# Side-chain replacements in a minibinder against a Bacteroides lipocalin-like protein

The starting design is a 76-residue minibinder of helices and strands, with no dependable modelled position on its target, a lipocalin-like domain-containing protein from Bacteroides. All structures and effects on binding here are computed predictions, not measurements.

Target sequence: MNTIKTLLLLSFSILLFNCSDEEDKKTEKEFIFSASELKQTEWEGEFLYLTNGEIDSKGSIKIVFYTEKKGVCEYKFDYHIDPETISFEYEISDKFMYIDGPLPIHGNWIQQKYNGNSLEIADSKAAFTNSRMIKLTRVN

Starting design: EIVIEDLSPESLQALVDEALREQYRYAFFRPANADEEEEEELEERVRAVAARVPGVKEVRPNRQLGKPNFALELAN

Structure prediction before any mutation:
């Protein structure tokens, strides 16, 4: 059972990487976020802590990037009575966002998804470890 | 932030080994005195050192705290 599933996963991954080299069309659009695009945008969604690939805890979060360098977020986990509000500074380079602020939001974040309505970032650890992920939908 | 005082294959290997042990996809670091060097020359030096370090898939230039920094993409 496991051997067949493992082989299929490996084959599937190889096929995905080989499939689209020739035409290189707009079929795979990866938008890269930038501070100029994020400023004055408002987002809401989920803050996730993952352990061994499973959600360990989940909270709500709202983020406003109000300048190209500064933002504010409001987050709430189940053990909070009232949401916590924190200010942060941020700096984007390629797909990396460094957030300088208090925990839990501090650190190096890596873009996982970015389009007109969605922004997903994860810290540098894989989801199969102890890791953080923020999944957002645009409000404005 | 991890600062590398002596940019060498040994110092980068230590960073990479720890990051792989912790299952990171990227290891971020800043060479000491990075802002005292032309960014292009610094990048070439980092790439040359990283080329001698197993486990590094790619070197991506970055900036953090207003200073040059690097993300080593790791082969997991």

Each variant is made from the template, meaning the best design so far. Replacements are always in the binder.

1. Glycine 66 to asparagine alters a loop residue with no assignable target partner. The replacement is predicted to impair binding. The binder still has no settled position, so contacts cannot explain the drop, and the starting design remains the template.

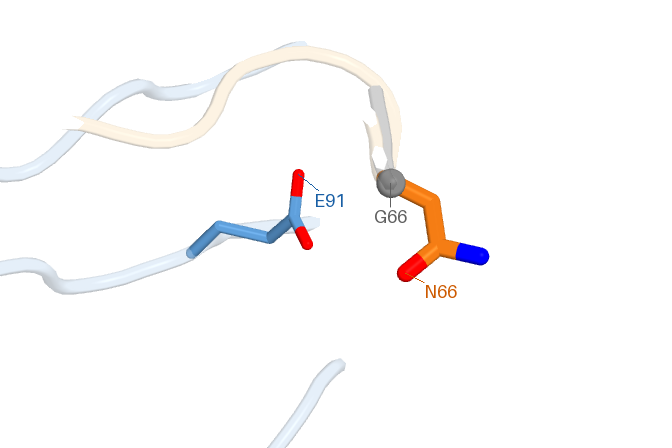
Glycine 66 to asparagine near target Glu91, with the old side chain gray, the new one orange and target residues blue. Throughout, dashed lines are the polar contacts of just the one model drawn; the text counts only contacts that most of the models share.

2. Asparagine 62 to isoleucine changes the third strand, where the old residue likewise has no defined partner. Predicted affinity rises, and this variant becomes the template. The binder now docks, with Ile62 against target Ser93 and Phe96. A branched hydrocarbon probably suits the phenyl ring better than a polar amide, which is costly to withdraw from water.

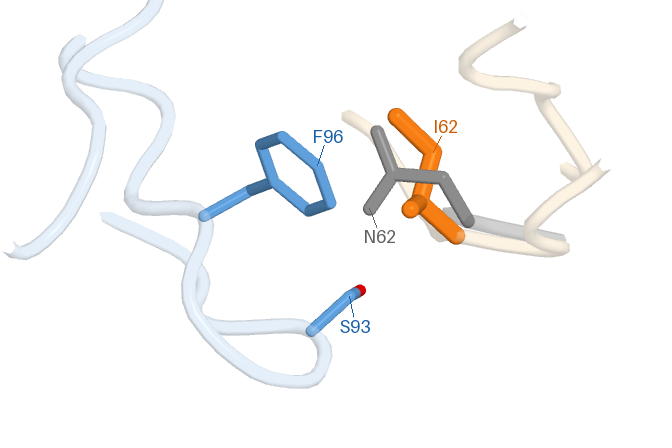
Asparagine 62 to isoleucine, with target Ser93 and Phe96.

3. Tyrosine 26 to leucine replaces a second-strand ring that lies against target Phe96 and Ile110. Computed binding goes down sharply, and tyrosine stays. The variant cannot be placed reliably, suggesting that hydrophobicity alone does not substitute for the broad, flat ring.

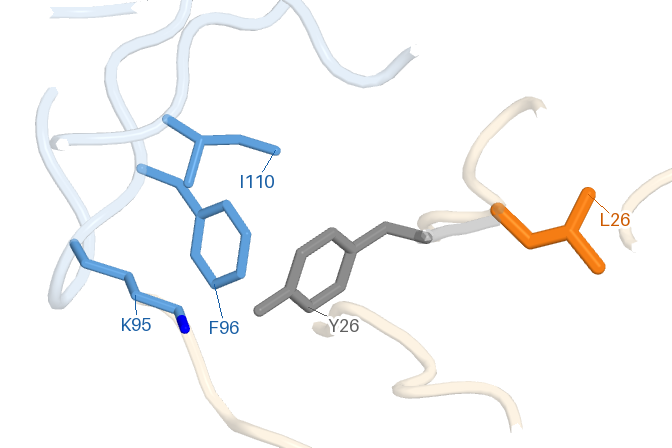
Tyrosine 26 to leucine, overlaid on the template's pose, with target Lys95, Phe96 and Ile110.

4. Phenylalanine 28 to leucine alters the same strand, where the ring meets target Phe96 and Asn108. Predicted affinity falls steeply, so the template is unchanged. Docking again becomes uncertain, perhaps because leucine covers too little of this surface.

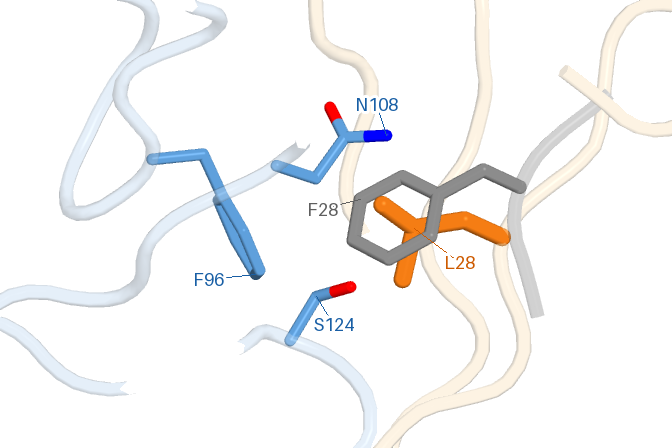
Phenylalanine 28 to leucine, with target Phe96, Asn108 and Ser124.

5. Tyrosine 24 to serine shrinks a loop residue resting on target Lys125. This is predicted to improve binding, and it is carried forward. Ser24 only grazes target Ser124, Lys125 and Ala126, but binder Arg25 gains a hydrogen bond to the backbone of target Asp123, and binder Tyr26 reaches Ser124. Binder Arg60 loses its salt bridge to target Asp94. Removing the bulky ring may let the neighbouring residues settle closer to the target loop.

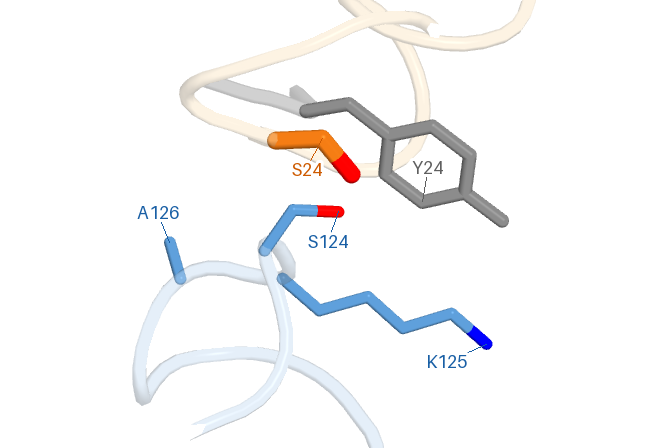
Tyrosine 24 to serine, with target Ser124, Lys125 and Ala126.

6. Phenylalanine 28 to leucine is tried on the new template, where the ring touches target Ser124 as well as Phe96 and Asn108. Computed binding drops a long way, and phenylalanine is retained. No clear docking survives, so Ser24 apparently does not compensate for losing the ring.

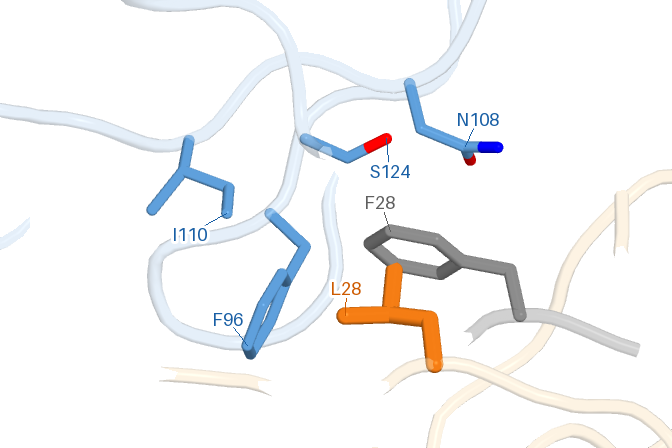
Phenylalanine 28 to leucine, with target Phe96, Asn108, Ile110 and Ser124.

7. Glutamate 44 to alanine removes a second-helix charge that has no persistent target contact. Predicted affinity is about the same, and the template stands. Alanine also finds no partner, consistent with a position outside the interface. Binder Gln23 loses contact with target Phe128 at no evident cost.

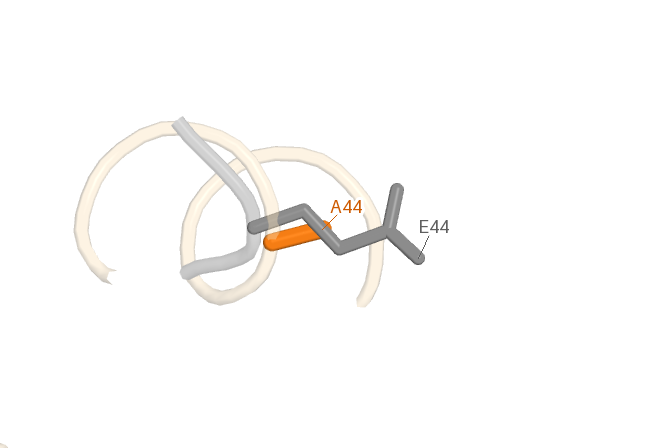
Glutamate 44 to alanine, with no target residue near enough to draw.

8. Arginine 60 to histidine changes a third-strand residue lying against target Phe96. Computed binding goes up greatly, making this the template. His60 keeps that contact, while binder Tyr26 gains a hydrogen bond to target Lys95 and binder Arg63 settles against target Glu91. A compact, mostly neutral ring may fit beside Phe96 better than a long cation that has already lost its salt bridge, letting the surrounding interface tighten.

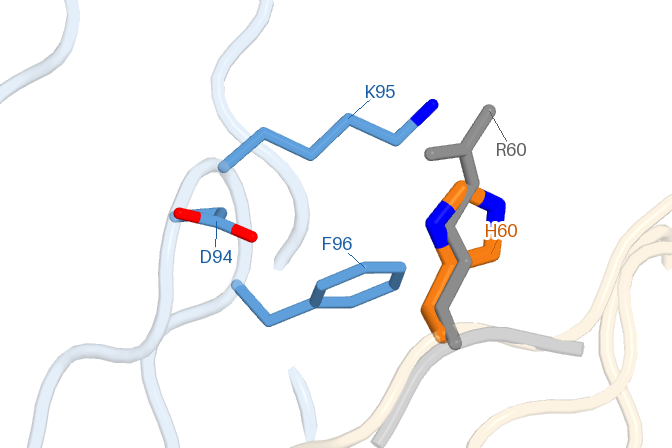
Arginine 60 to histidine, with target Asp94, Lys95 and Phe96.

9. Alanine 27 to valine enlarges the residue between binder Tyr26 and Phe28, which makes no lasting target contact. Computed binding hardly moves, and alanine stays. Valine makes none either, probably because strand side chains alternate and this one points away. The backbone hydrogen bond between binder Gln23 and target Ala126 is lost.

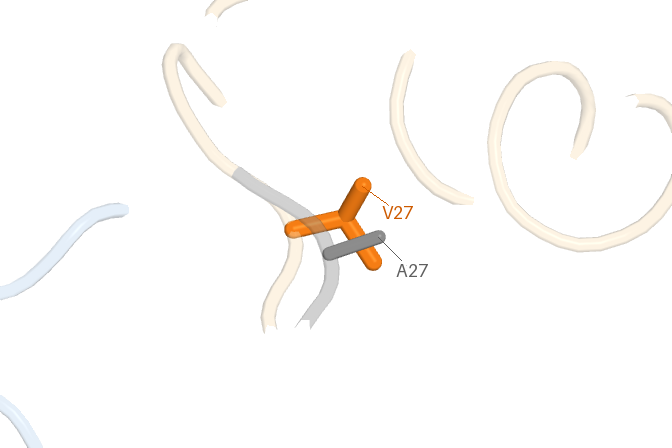
Alanine 27 to valine, with no target residue near enough to draw.

10. Tyrosine 26 to histidine exchanges the ring that now hydrogen-bonds to target Lys95 and touches Phe96, Ile110 and Ser124. Predicted affinity falls, and the variant is set aside. Histidine preserves the packing but not the hydrogen bond, plausibly because it lacks the reach of tyrosine's hydroxyl.

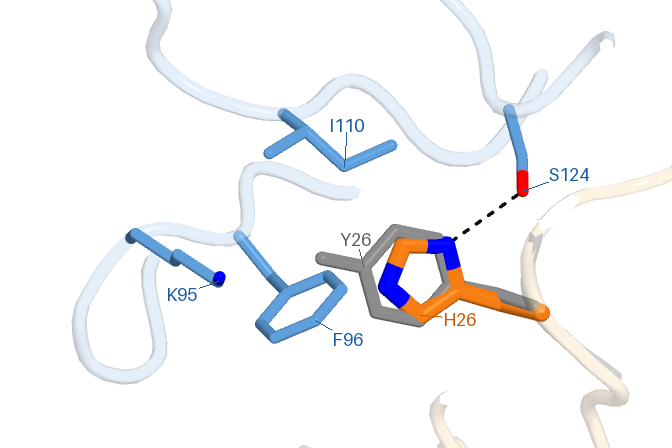
Tyrosine 26 to histidine, with target Lys95, Phe96, Ile110 and Ser124.

11. Leucine 65 to tyrosine alters a loop residue that rests on target Tyr98 and Asp100 and makes a backbone hydrogen bond to Glu91. The replacement is predicted to impair binding and is not kept. Tyrosine retains the backbone bond and the Tyr98 contact, even adding a hydrogen bond to Tyr98, but loses Asp100. Binder Arg25 gains contact with target Ser124, while binder Arg63 no longer lies snugly against Glu91. The larger ring may disturb the local fit more than its new bond repays.

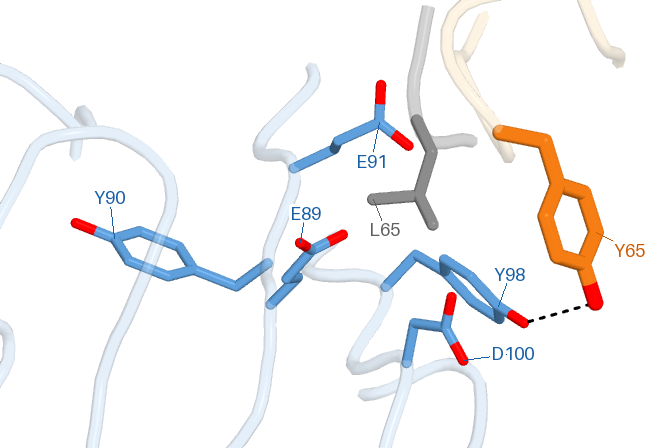
Leucine 65 to tyrosine, with target Glu91, Tyr98 and Asp100.

12. Arginine 63 to glutamine neutralizes a third-strand residue that lies along target Glu91, forms a salt bridge with it and makes a backbone hydrogen bond to Ser93. Computed binding goes down, so arginine remains. Only the backbone bond survives, and binder Gln64 also loses its hydrogen bond to target Asn108. The charge pair probably helps anchor this stretch.

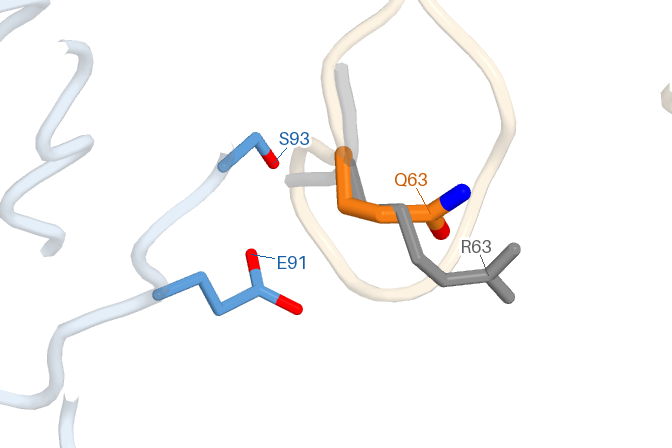
Arginine 63 to glutamine, with target Glu91 and Ser93.

13. Tyrosine 26 to isoleucine puts a branched aliphatic group where the ring meets target Lys95, Phe96, Ile110 and Ser124. The fall in predicted affinity is large, and the template holds. As with leucine, the binder loses its defined position, suggesting that even a strand-favoring hydrophobe cannot supply the ring's shape.

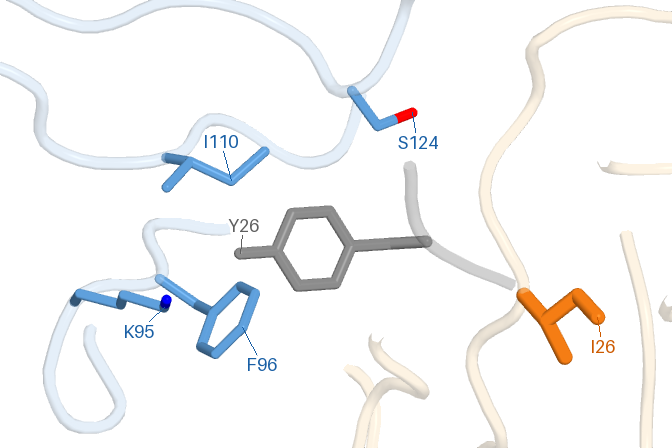
Tyrosine 26 to isoleucine, overlaid on the template's pose, with target Lys95, Phe96, Ile110 and Ser124.

14. Tyrosine 26 to arginine offers those same target partners a long, positive side chain. This is predicted to impair binding severely and is discarded. No trustworthy arrangement emerges. Arginine lacks the aromatic ring, and its charge may be unwelcome near target Lys95.

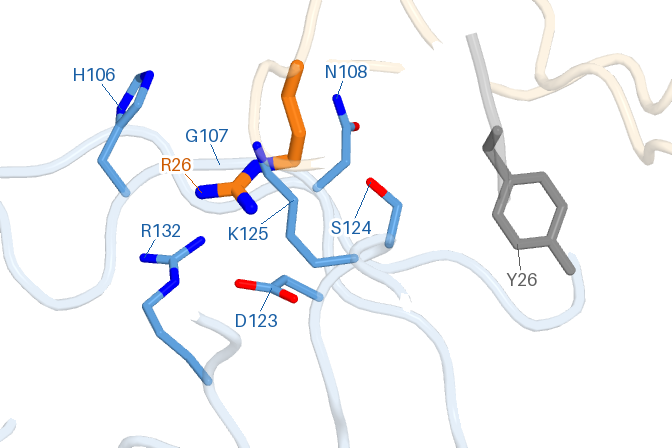
Tyrosine 26 to arginine, overlaid on the template's pose, with target residues including Asn108, Asp123, Ser124 and Lys125.

15. Leucine 65 to lysine introduces a charge where leucine contacts target Tyr98 and Asp100. Predicted affinity falls, and leucine stays. The backbone bond to target Glu91 persists, but both side-chain contacts disappear, as does the close fit of binder Arg63 against Glu91. Taken with the tyrosine variant, this suggests that leucine's size and shape matter more than the nearby negative charges.

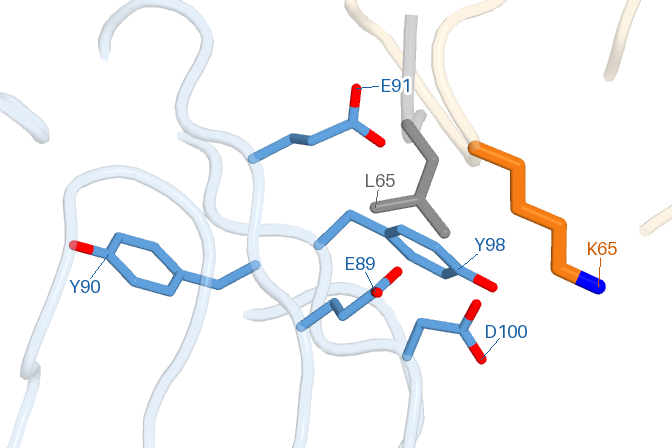
Leucine 65 to lysine, with target Glu89, Glu91, Tyr98 and Asp100.

16. Phenylalanine 28 to leucine returns with His60 present, the ring still touching target Phe96, Asn108 and Ser124. Computed binding goes down sharply, and the template is unchanged. This time the binder docks, and leucine reaches Asn108 and Ser124 but misses Phe96. The backbone bonds from binder Gln23 and Arg25 to target Ala126 and Ser124, respectively, also vanish. The ring seems both to cover Phe96 and to keep the neighbouring loop aligned.

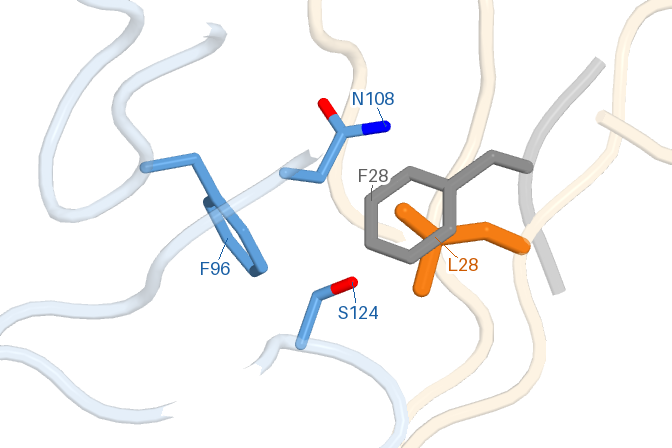
Phenylalanine 28 to leucine, with target Phe96, Asn108 and Ser124.

17. Glutamate 22 to asparagine changes a first-helix residue that forms a salt bridge with target Lys125. Predicted affinity is essentially unchanged, and glutamate is retained. Asparagine loses the bridge and merely brushes target Thr129, so that charge pair probably contributes little.

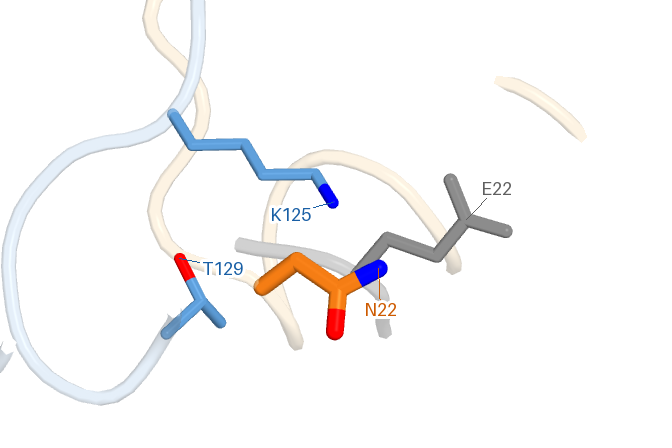
Glutamate 22 to asparagine, with target Lys125 and Thr129.

The best design is variant 8, combining asparagine 62 to isoleucine, tyrosine 24 to serine and arginine 60 to histidine. Its predicted binding is far better than the starting design's, and its interface is modelled with confidence.

Final design: EIVIEDLSPESLQALVDEALREQSRYAFFRPANADEEEEEELEERVRAVAARVPGVKEVHPIRQLGKPNFALELAN

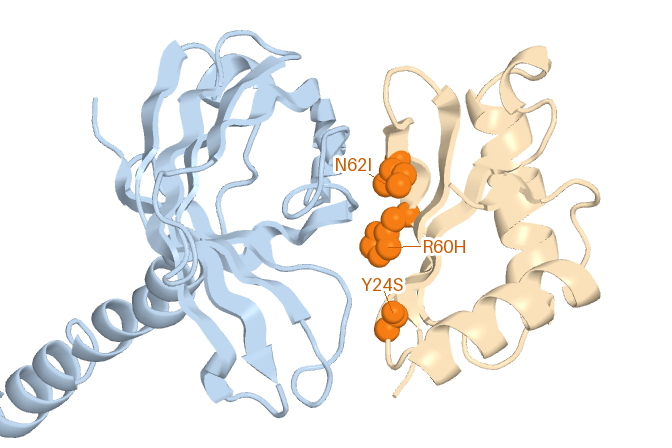
The final complex, with the target pale blue, the binder pale orange and side chains that differ from the start as orange spheres.

The predictions favor a binder that surrounds target Phe96 with rings and nonpolar surface, here from Tyr26, Phe28, His60, Ile62 and the unvaried Ala71. Position 26 does best with tyrosine, which also hydrogen-bonds to target Lys95, and position 28 prefers phenylalanine to leucine. Histidine is favored over arginine at 60, and isoleucine over asparagine at 62.

Around this core, the predictions favor a positive arginine at binder position 63 for target Glu91, and leucine at 65 against target Tyr98 and Asp100. A small serine suits position 24, whose neighbours form backbone hydrogen bonds with target Ser124 and Ala126. Binder positions 22, 27 and 44 tolerate the replacements tried. The predictions argue most strongly against removing the aromatic rings at 26 and 28, and also against histidine at 26, glutamine at 63, tyrosine or lysine at 65 and, in the starting design at least, asparagine at 66.